# Mutating a minibinder against a Hyphomicrobium MarR regulator

The target is a MarR-family transcriptional regulator from Hyphomicrobium.

Target sequence: MDGIDITTTQYTVLRAASQKDGLSQQDIINATGIDRSTVSQVVQLLTRKGLLKRKRTRHDARAYAISLTEAGRDVLKKSEPIMGRIEQELVAALPATRAKTFVSNLRAIVAAFEPVET

Starting binder: SNKAEARELLEELIDLVVEVAPGVTDPAERRRLRRRLRKRVTRGLENGQSEEQILRIIADTVLQFLEEQQ

Folding the sequences together gives this model.
Amino acid sequence: MDGIDITTTQYTVLRAASQKDGLSQQDIINATGIDRSTVSQVVQLLTRKGLLKRKRTRHDARAYAISLTEAGRDVLKKSEPIMGRIEQELVAALPATRAKTFVSNLRAIVAAFEPVET
Amino acid sequence: SNKAEARELLEELIDLVVEVAPGVTDPAERRRLRRRLRKRVTRGLENGQSEEQILRIIADTVLQFLEEQQ
């Protein structure tokens, strides 16, 4: 965070936007789980900061394509050592006796939401 | 039936995350964090996110919540 002028929420959106050029705002919502109004505000802010760019697509005037700028890539790269290990830090904060249960419960939860085979 | 059991496991998982979230001791803050985790994780699950992606959503949500308290 020091020397990097973005919040954790802004980092999360920026990283989601790095997955490919031309993401929709809905793609970012789906990837992050963050609500639509927050994603809209953060995308607008990051665009004002010059870290993202938006443009309407030629195929659908109602849709915007969101991409990282070179400045956005630089900020993301600088943020990665600090913010790229958050999930490991969360698990490390759990008592050791409960960490295994946490991982197994998470796995069971994810499995229960998988589509039923046809 | 599997989803009902998974929702019980999700609540237990969320309770543990809230328990270890540093500095979140006020009951109202704990309720807000719990609600936010439930909403975001459920959205991720319904969107077919992987175990790693869901773990990331959990971690991001806690950290973002802590930053908002500053």

All structures and outcomes here are computed, not measured, with each effect judged by comparing scores of predicted interfaces.

## Charged residues and the Ile109 surface

Binder mutation Glu51→Ala leaves the score about level with the starting design. Glu51, in helix 3, forms a salt bridge with target Arg107 and lies against target Leu106. Alanine still touches the arginine but loses the other interactions, so the charge pair appears dispensable. The starting design remains the best design so far.

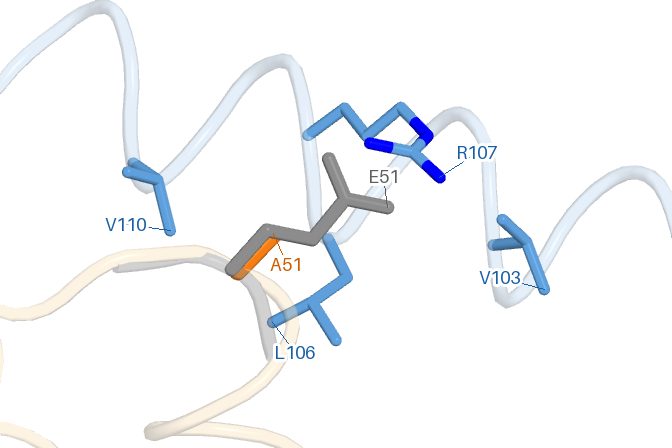
Glu51→Ala, with the old side chain in gray, the new one in orange, and target Val103, Leu106, Arg107 and Val110 in blue. Only one of the repeated predictions is pictured each time, with dashes for its possible hydrogen bonds; the discussion ignores those that don't recur across predictions.

Leu9→Lys, in helix 1, is predicted to be neutral. Leucine rests on target Ile109, while lysine reaches both target Ile109 and Ala108. Its long hydrocarbon stem probably stands in for leucine. Leu9 stays.

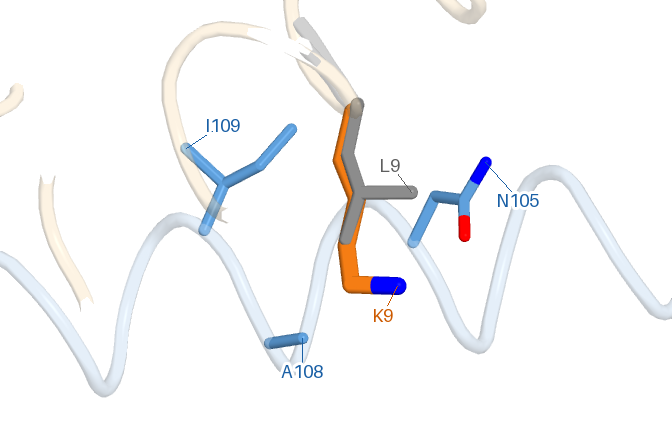
Leu9→Lys beside target Asn105, Ala108 and Ile109.

Arg56→Met, in helix 3, is predicted to destabilize the complex and is dropped. Arginine sits near the like charge of target Arg15, but makes a salt bridge with target Glu87 and a hydrogen bond to the backbone of target Met83. Methionine offers only packing, against target Tyr11, Met83 and Glu87. The polar interactions seem to outweigh any repulsion.

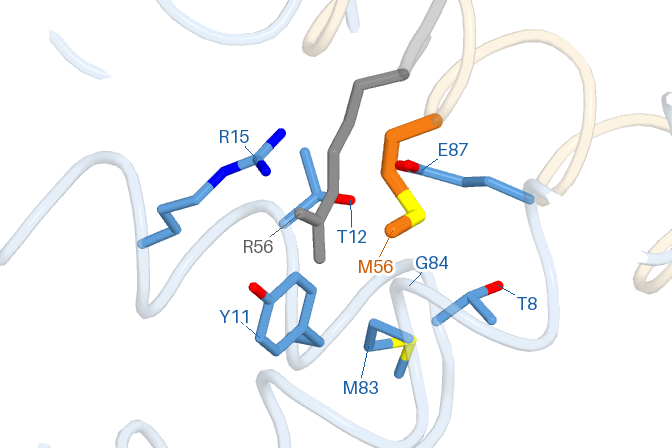
Arg56→Met among target Tyr11, Arg15, Met83 and Glu87.

The variant combining Arg40→Thr, Glu51→Tyr and Glu67→His is inferior by the score and is not kept. Thr40, in helix 2, largely withdraws from target Gly33. Tyr51 gives up the salt bridge to target Arg107 while adding contact with target Val103. His67, late in helix 3, loses glutamate's hydrogen bonds to target Thr8. That loss is a plausible cause, but no variant isolates it.

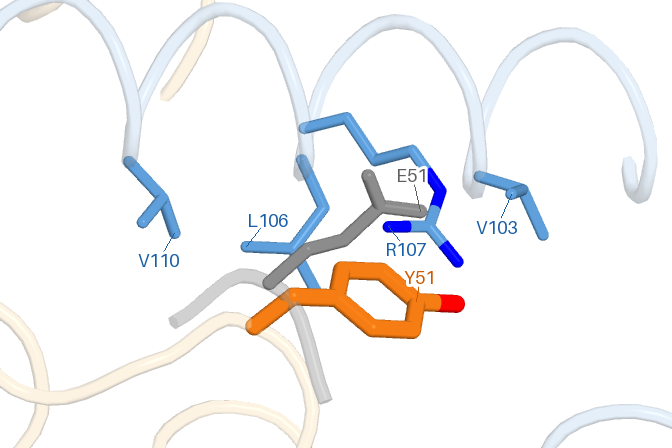
Glu51→Tyr against target Val103, Leu106, Arg107 and Val110.

Leu45→Pro is expected to reduce affinity sharply. Leucine covers a hydrophobic patch of target Ile109, Val110 and Phe113, and proline no longer reaches the valine. Binder Arg43 also loses its hold on target Gly33. Proline lacks a backbone hydrogen-bond donor and probably distorts helix 2. Leu45 is retained.

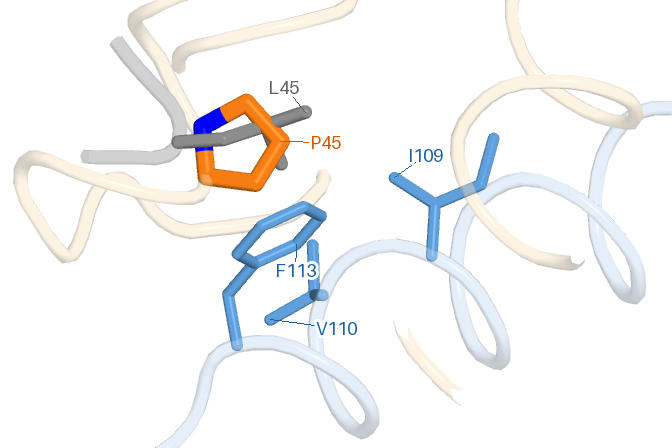
Leu45→Pro facing target Ile109, Val110 and Phe113.

With Leu13→Phe, the design is far inferior by the score and is discarded. Leucine in helix 1 fits among target Phe102, Leu106 and Ile109. An aromatic ring may be too bulky there, but the variant cannot be placed reliably on the target, so its contacts are unknown.

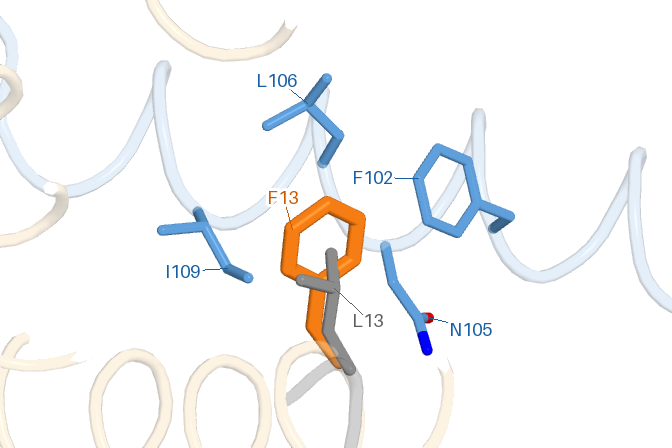
Leu13→Phe with target Phe102, Asn105, Leu106 and Ile109.

## Around target Thr8 and Phe102

Leu63→Ala is predicted to stabilize the complex and gives the new best design so far. Leucine in helix 3 presses against target Thr8 and Ile86, whereas alanine only grazes the threonine. Reduced contact does not itself explain the gain, though a smaller side chain may relieve crowding.

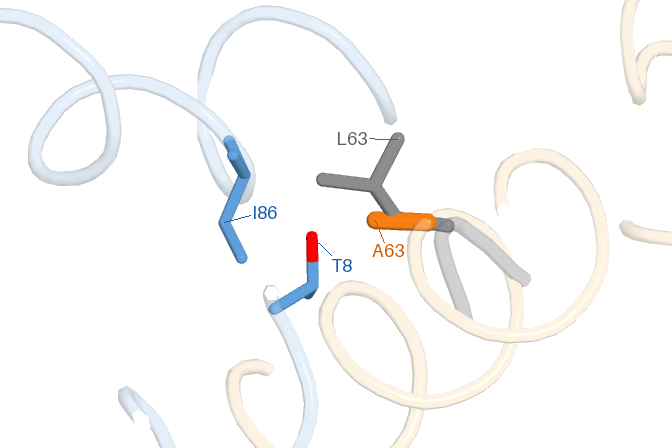
Leu63→Ala near target Thr8 and Ile86.

Added to that design, Leu13→Ile, Asn47→Ser and Gln64→Glu are together expected to enhance affinity, and all three are carried forward. Ile13 keeps leucine's hydrophobic partners and adds target Asn105. Ser47, in helix 2, stays against target Asn30 without asparagine's hydrogen bond. Glu64, in helix 3, hydrogen-bonds to target Thr9 in place of target Thr12. The credit cannot be divided, but position 13 evidently accommodates an aliphatic side chain of leucine's size.

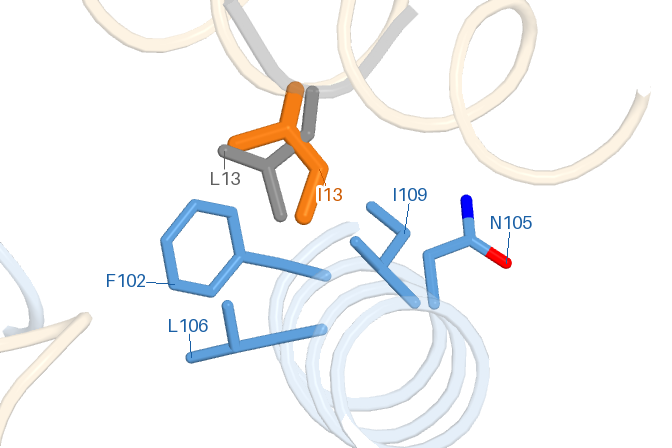
Leu13→Ile among target Phe102, Asn105, Leu106 and Ile109.

Leu55→Tyr, in helix 3, makes no appreciable difference to the score. Tyrosine keeps contact with target Glu87 and Phe102 and adds a hydrogen bond to the glutamate, but gives up target Val91 and Leu106. The polar gain may offset the lost packing. Leu55 stays.

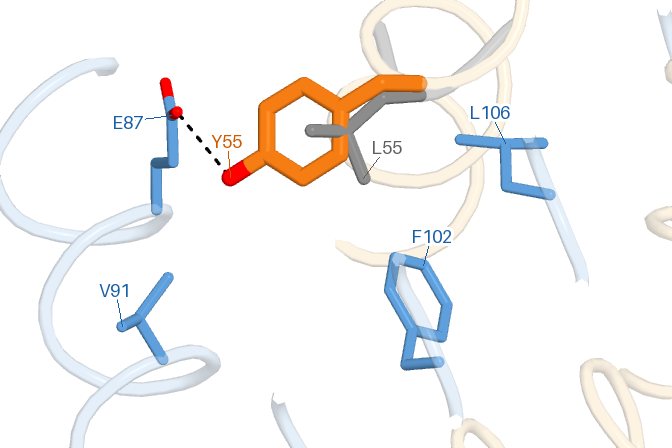
Leu55→Tyr with target Glu87, Val91, Phe102 and Leu106.

## The target's Asn30 region and Arg107 helix

Predicted stability is essentially unchanged by Ser47→Gly. Glycine nearly loses serine's contact with target Asn30, while binder Arg43 picks up packing against target Ile34 and Asp35. The serine side chain seems to contribute little, though it remains in the design.

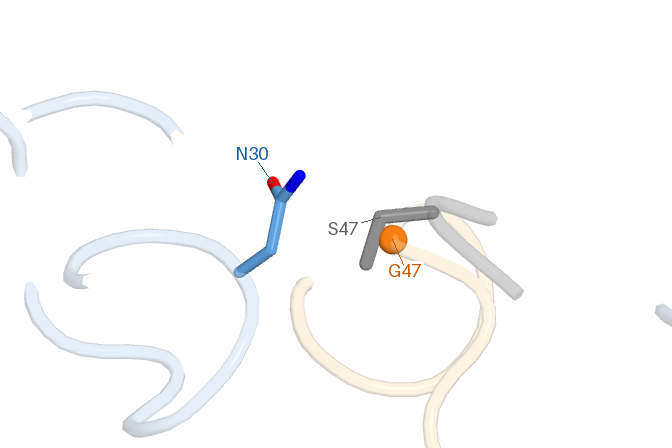
Ser47→Gly next to target Asn30.

Together, Ala6→Met, Arg43→Phe and Ile54→Lys are predicted to destabilize the complex severely, and none is kept. Beforehand, binder Ala6 touches target Ile109, binder Arg43 hydrogen-bonds to the backbone of target Gly33, and binder Ile54 meets target Leu106 and Val110. The variant has no trustworthy binding geometry. Crowding, a lost hydrogen bond and a charge in hydrophobic surroundings are all possible causes.

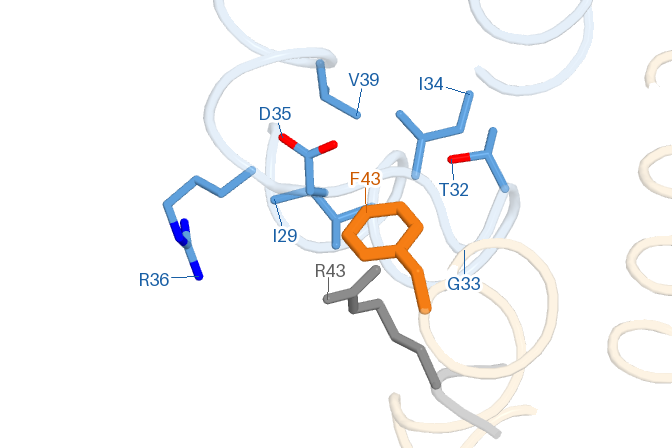
Arg43→Phe, with the variant laid onto the earlier design's pose, near target Ile29, Gly33, Ile34 and Asp35.

Glu51→Asp scores on a par with the best design so far and is not adopted. The shorter acid preserves the salt bridge to target Arg107 and exchanges contact with target Leu106 for target Val110. Like the alanine variant, this suggests a tolerant position.

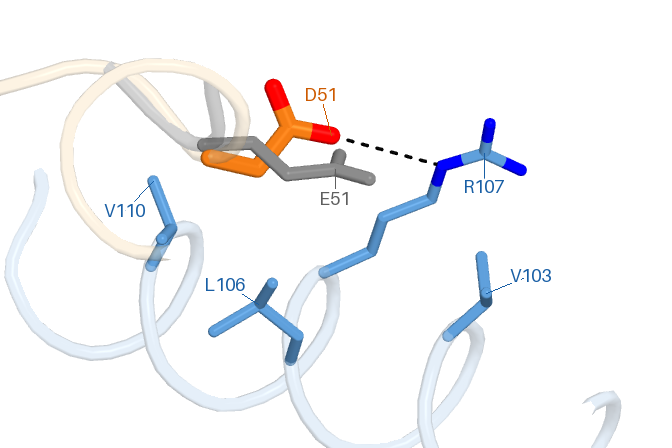
Glu51→Asp beside target Leu106, Arg107 and Val110.

The combination of Lys3→Arg, Leu9→Ala and Gln49→Lys is expected to reduce affinity greatly and is set aside. Arg3, in helix 1, keeps the contact with target Phe113. Ala9 touches target Asn105 instead of target Ile109. Lys49, in the loop between helices 2 and 3, leaves target Asn30 and Ala31 and merely brushes target Gln19 and Val110. These changes suggest that the binder shifts, with no single mutation clearly responsible.

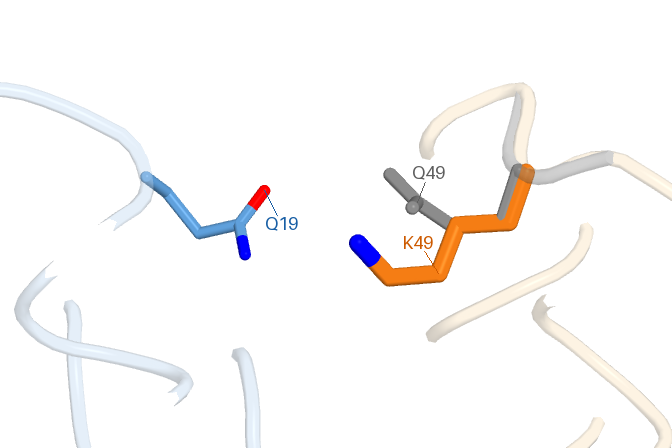
Gln49→Lys near target Gln19, with the old binder laid onto the new pose.

Gly44→Met is superior by the score, and this variant becomes the best design so far. Glycine in helix 2 scarcely reaches target Asn30, whereas methionine lies across target Ala31 and Thr32. It probably fills an empty space, and it also favors a helix more than glycine does. The gain comes despite some lost helix 3 packing, including binder Ile54 against target Val110.

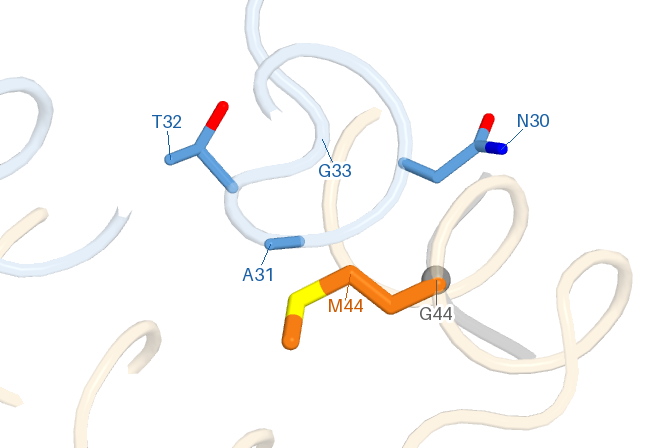
Gly44→Met alongside target Asn30, Ala31, Thr32 and Gly33.

## The polar edge of binder helix 1

On the Met44 design, Glu12→Arg is expected to leave affinity much the same. Glutamate only skims target Asn105, and arginine finds no consistent partner. The position is probably too peripheral for a charge reversal to matter, and Glu12 stays.

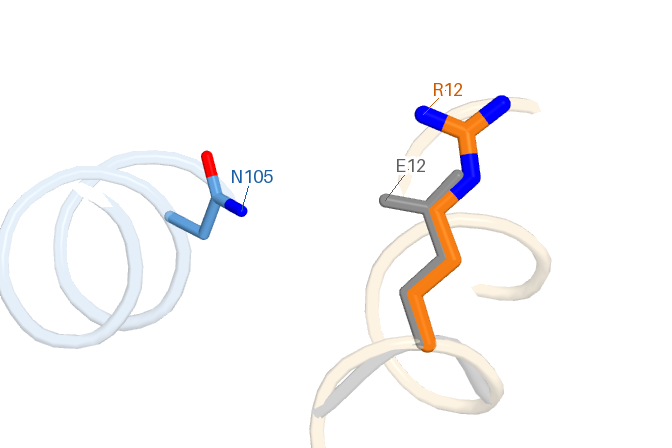
Glu12→Arg near target Asn105.

Glu19→Gln is neutral by the score and is not carried forward. Glu19 forms a salt bridge with target Arg98 in the starting design, but hardly contacts it in the best design so far. Glutamine makes no lasting contact, so there seems to be little to lose.

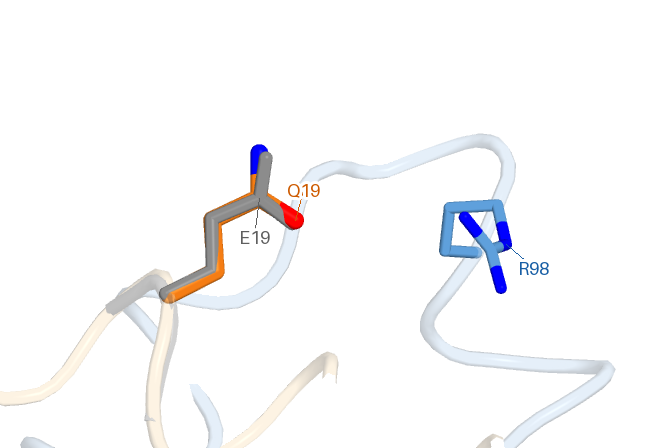
Glu19→Gln near target Arg98.

## The target's Gly33 loop and Val110 patch

Arg43→Ile, in helix 2, leaves predicted stability about where it is. Arginine touches target Ile29 and hydrogen-bonds to the backbone of target Gly33 and Ile34, while isoleucine simply rests against the glycine. New contacts elsewhere, including a hydrogen bond from binder Glu12 to target Asn105, may compensate. Arg43 is kept, although its hydrogen bonds appear nonessential.

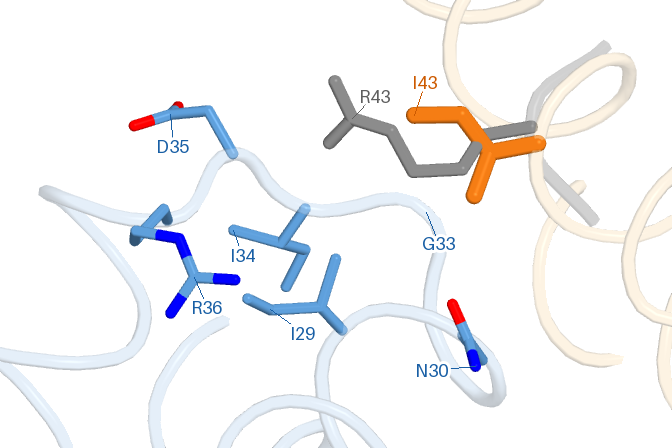
Arg43→Ile with target Ile29, Asn30, Gly33 and Ile34.

Ile54→Pro is inferior by the score and is rejected. In this design isoleucine is only lightly in touch with target Leu106 and Val110. Proline settles against the valine, but binder Met44 loses target Thr32, and binder Ser47 and Gln49 lose interactions with target Asn30. Proline likely disturbs helix 3 and displaces the neighboring segment.

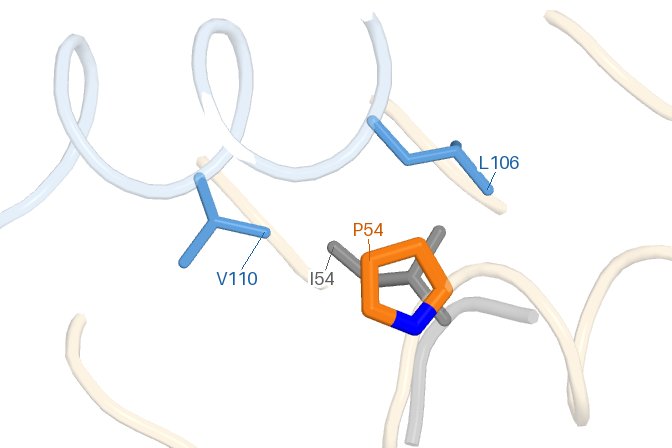
Ile54→Pro facing target Leu106 and Val110.

## The whole interface

The best design overall carries Leu13→Ile, Gly44→Met, Asn47→Ser, Leu63→Ala and Gln64→Glu. It is far superior to the starting design by the score, and its interface is predicted with confidence.

Final binder: SNKAEARELLEEIIDLVVEVAPGVTDPAERRRLRRRLRKRVTRMLESGQSEEQILRIIADTVAEFLEEQQ

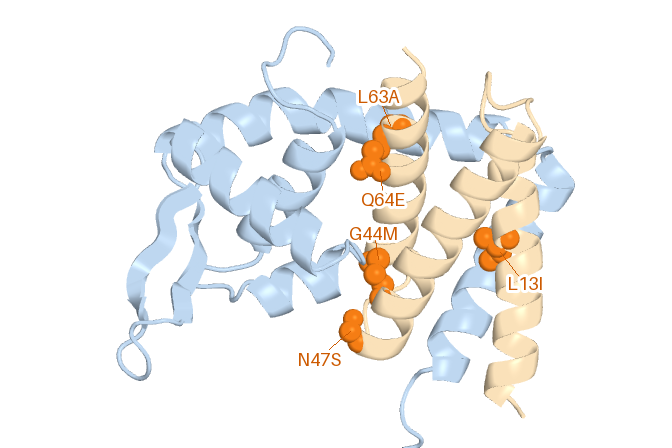
The final complex, with the target in pale blue, the binder in pale orange and side chains that differ from the start as orange spheres.

The predictions favor aliphatic side chains at binder positions 13 and 45, covering the hydrophobic helix face from target Phe102 to Phe113. They also favor methionine at 44, against target Ala31 and Thr32, and a small residue at 63, near target Ile86. Helix 3 supplies polar partners: arginine at 56 pairs with target Glu80 and Glu87, while binder Asp60, Glu64 and Glu67 hydrogen-bond to target Thr12, Thr9 and Thr8, respectively, though none of these three binder acids is tested alone.

Binder positions 9, 12, 19, 43, 47, 51 and 55 tolerate the single mutations tried, without predicted gain. The predictions disfavor proline at helical positions 45 and 54, phenylalanine at 13, and trading the arginine at 56 for uncharged methionine.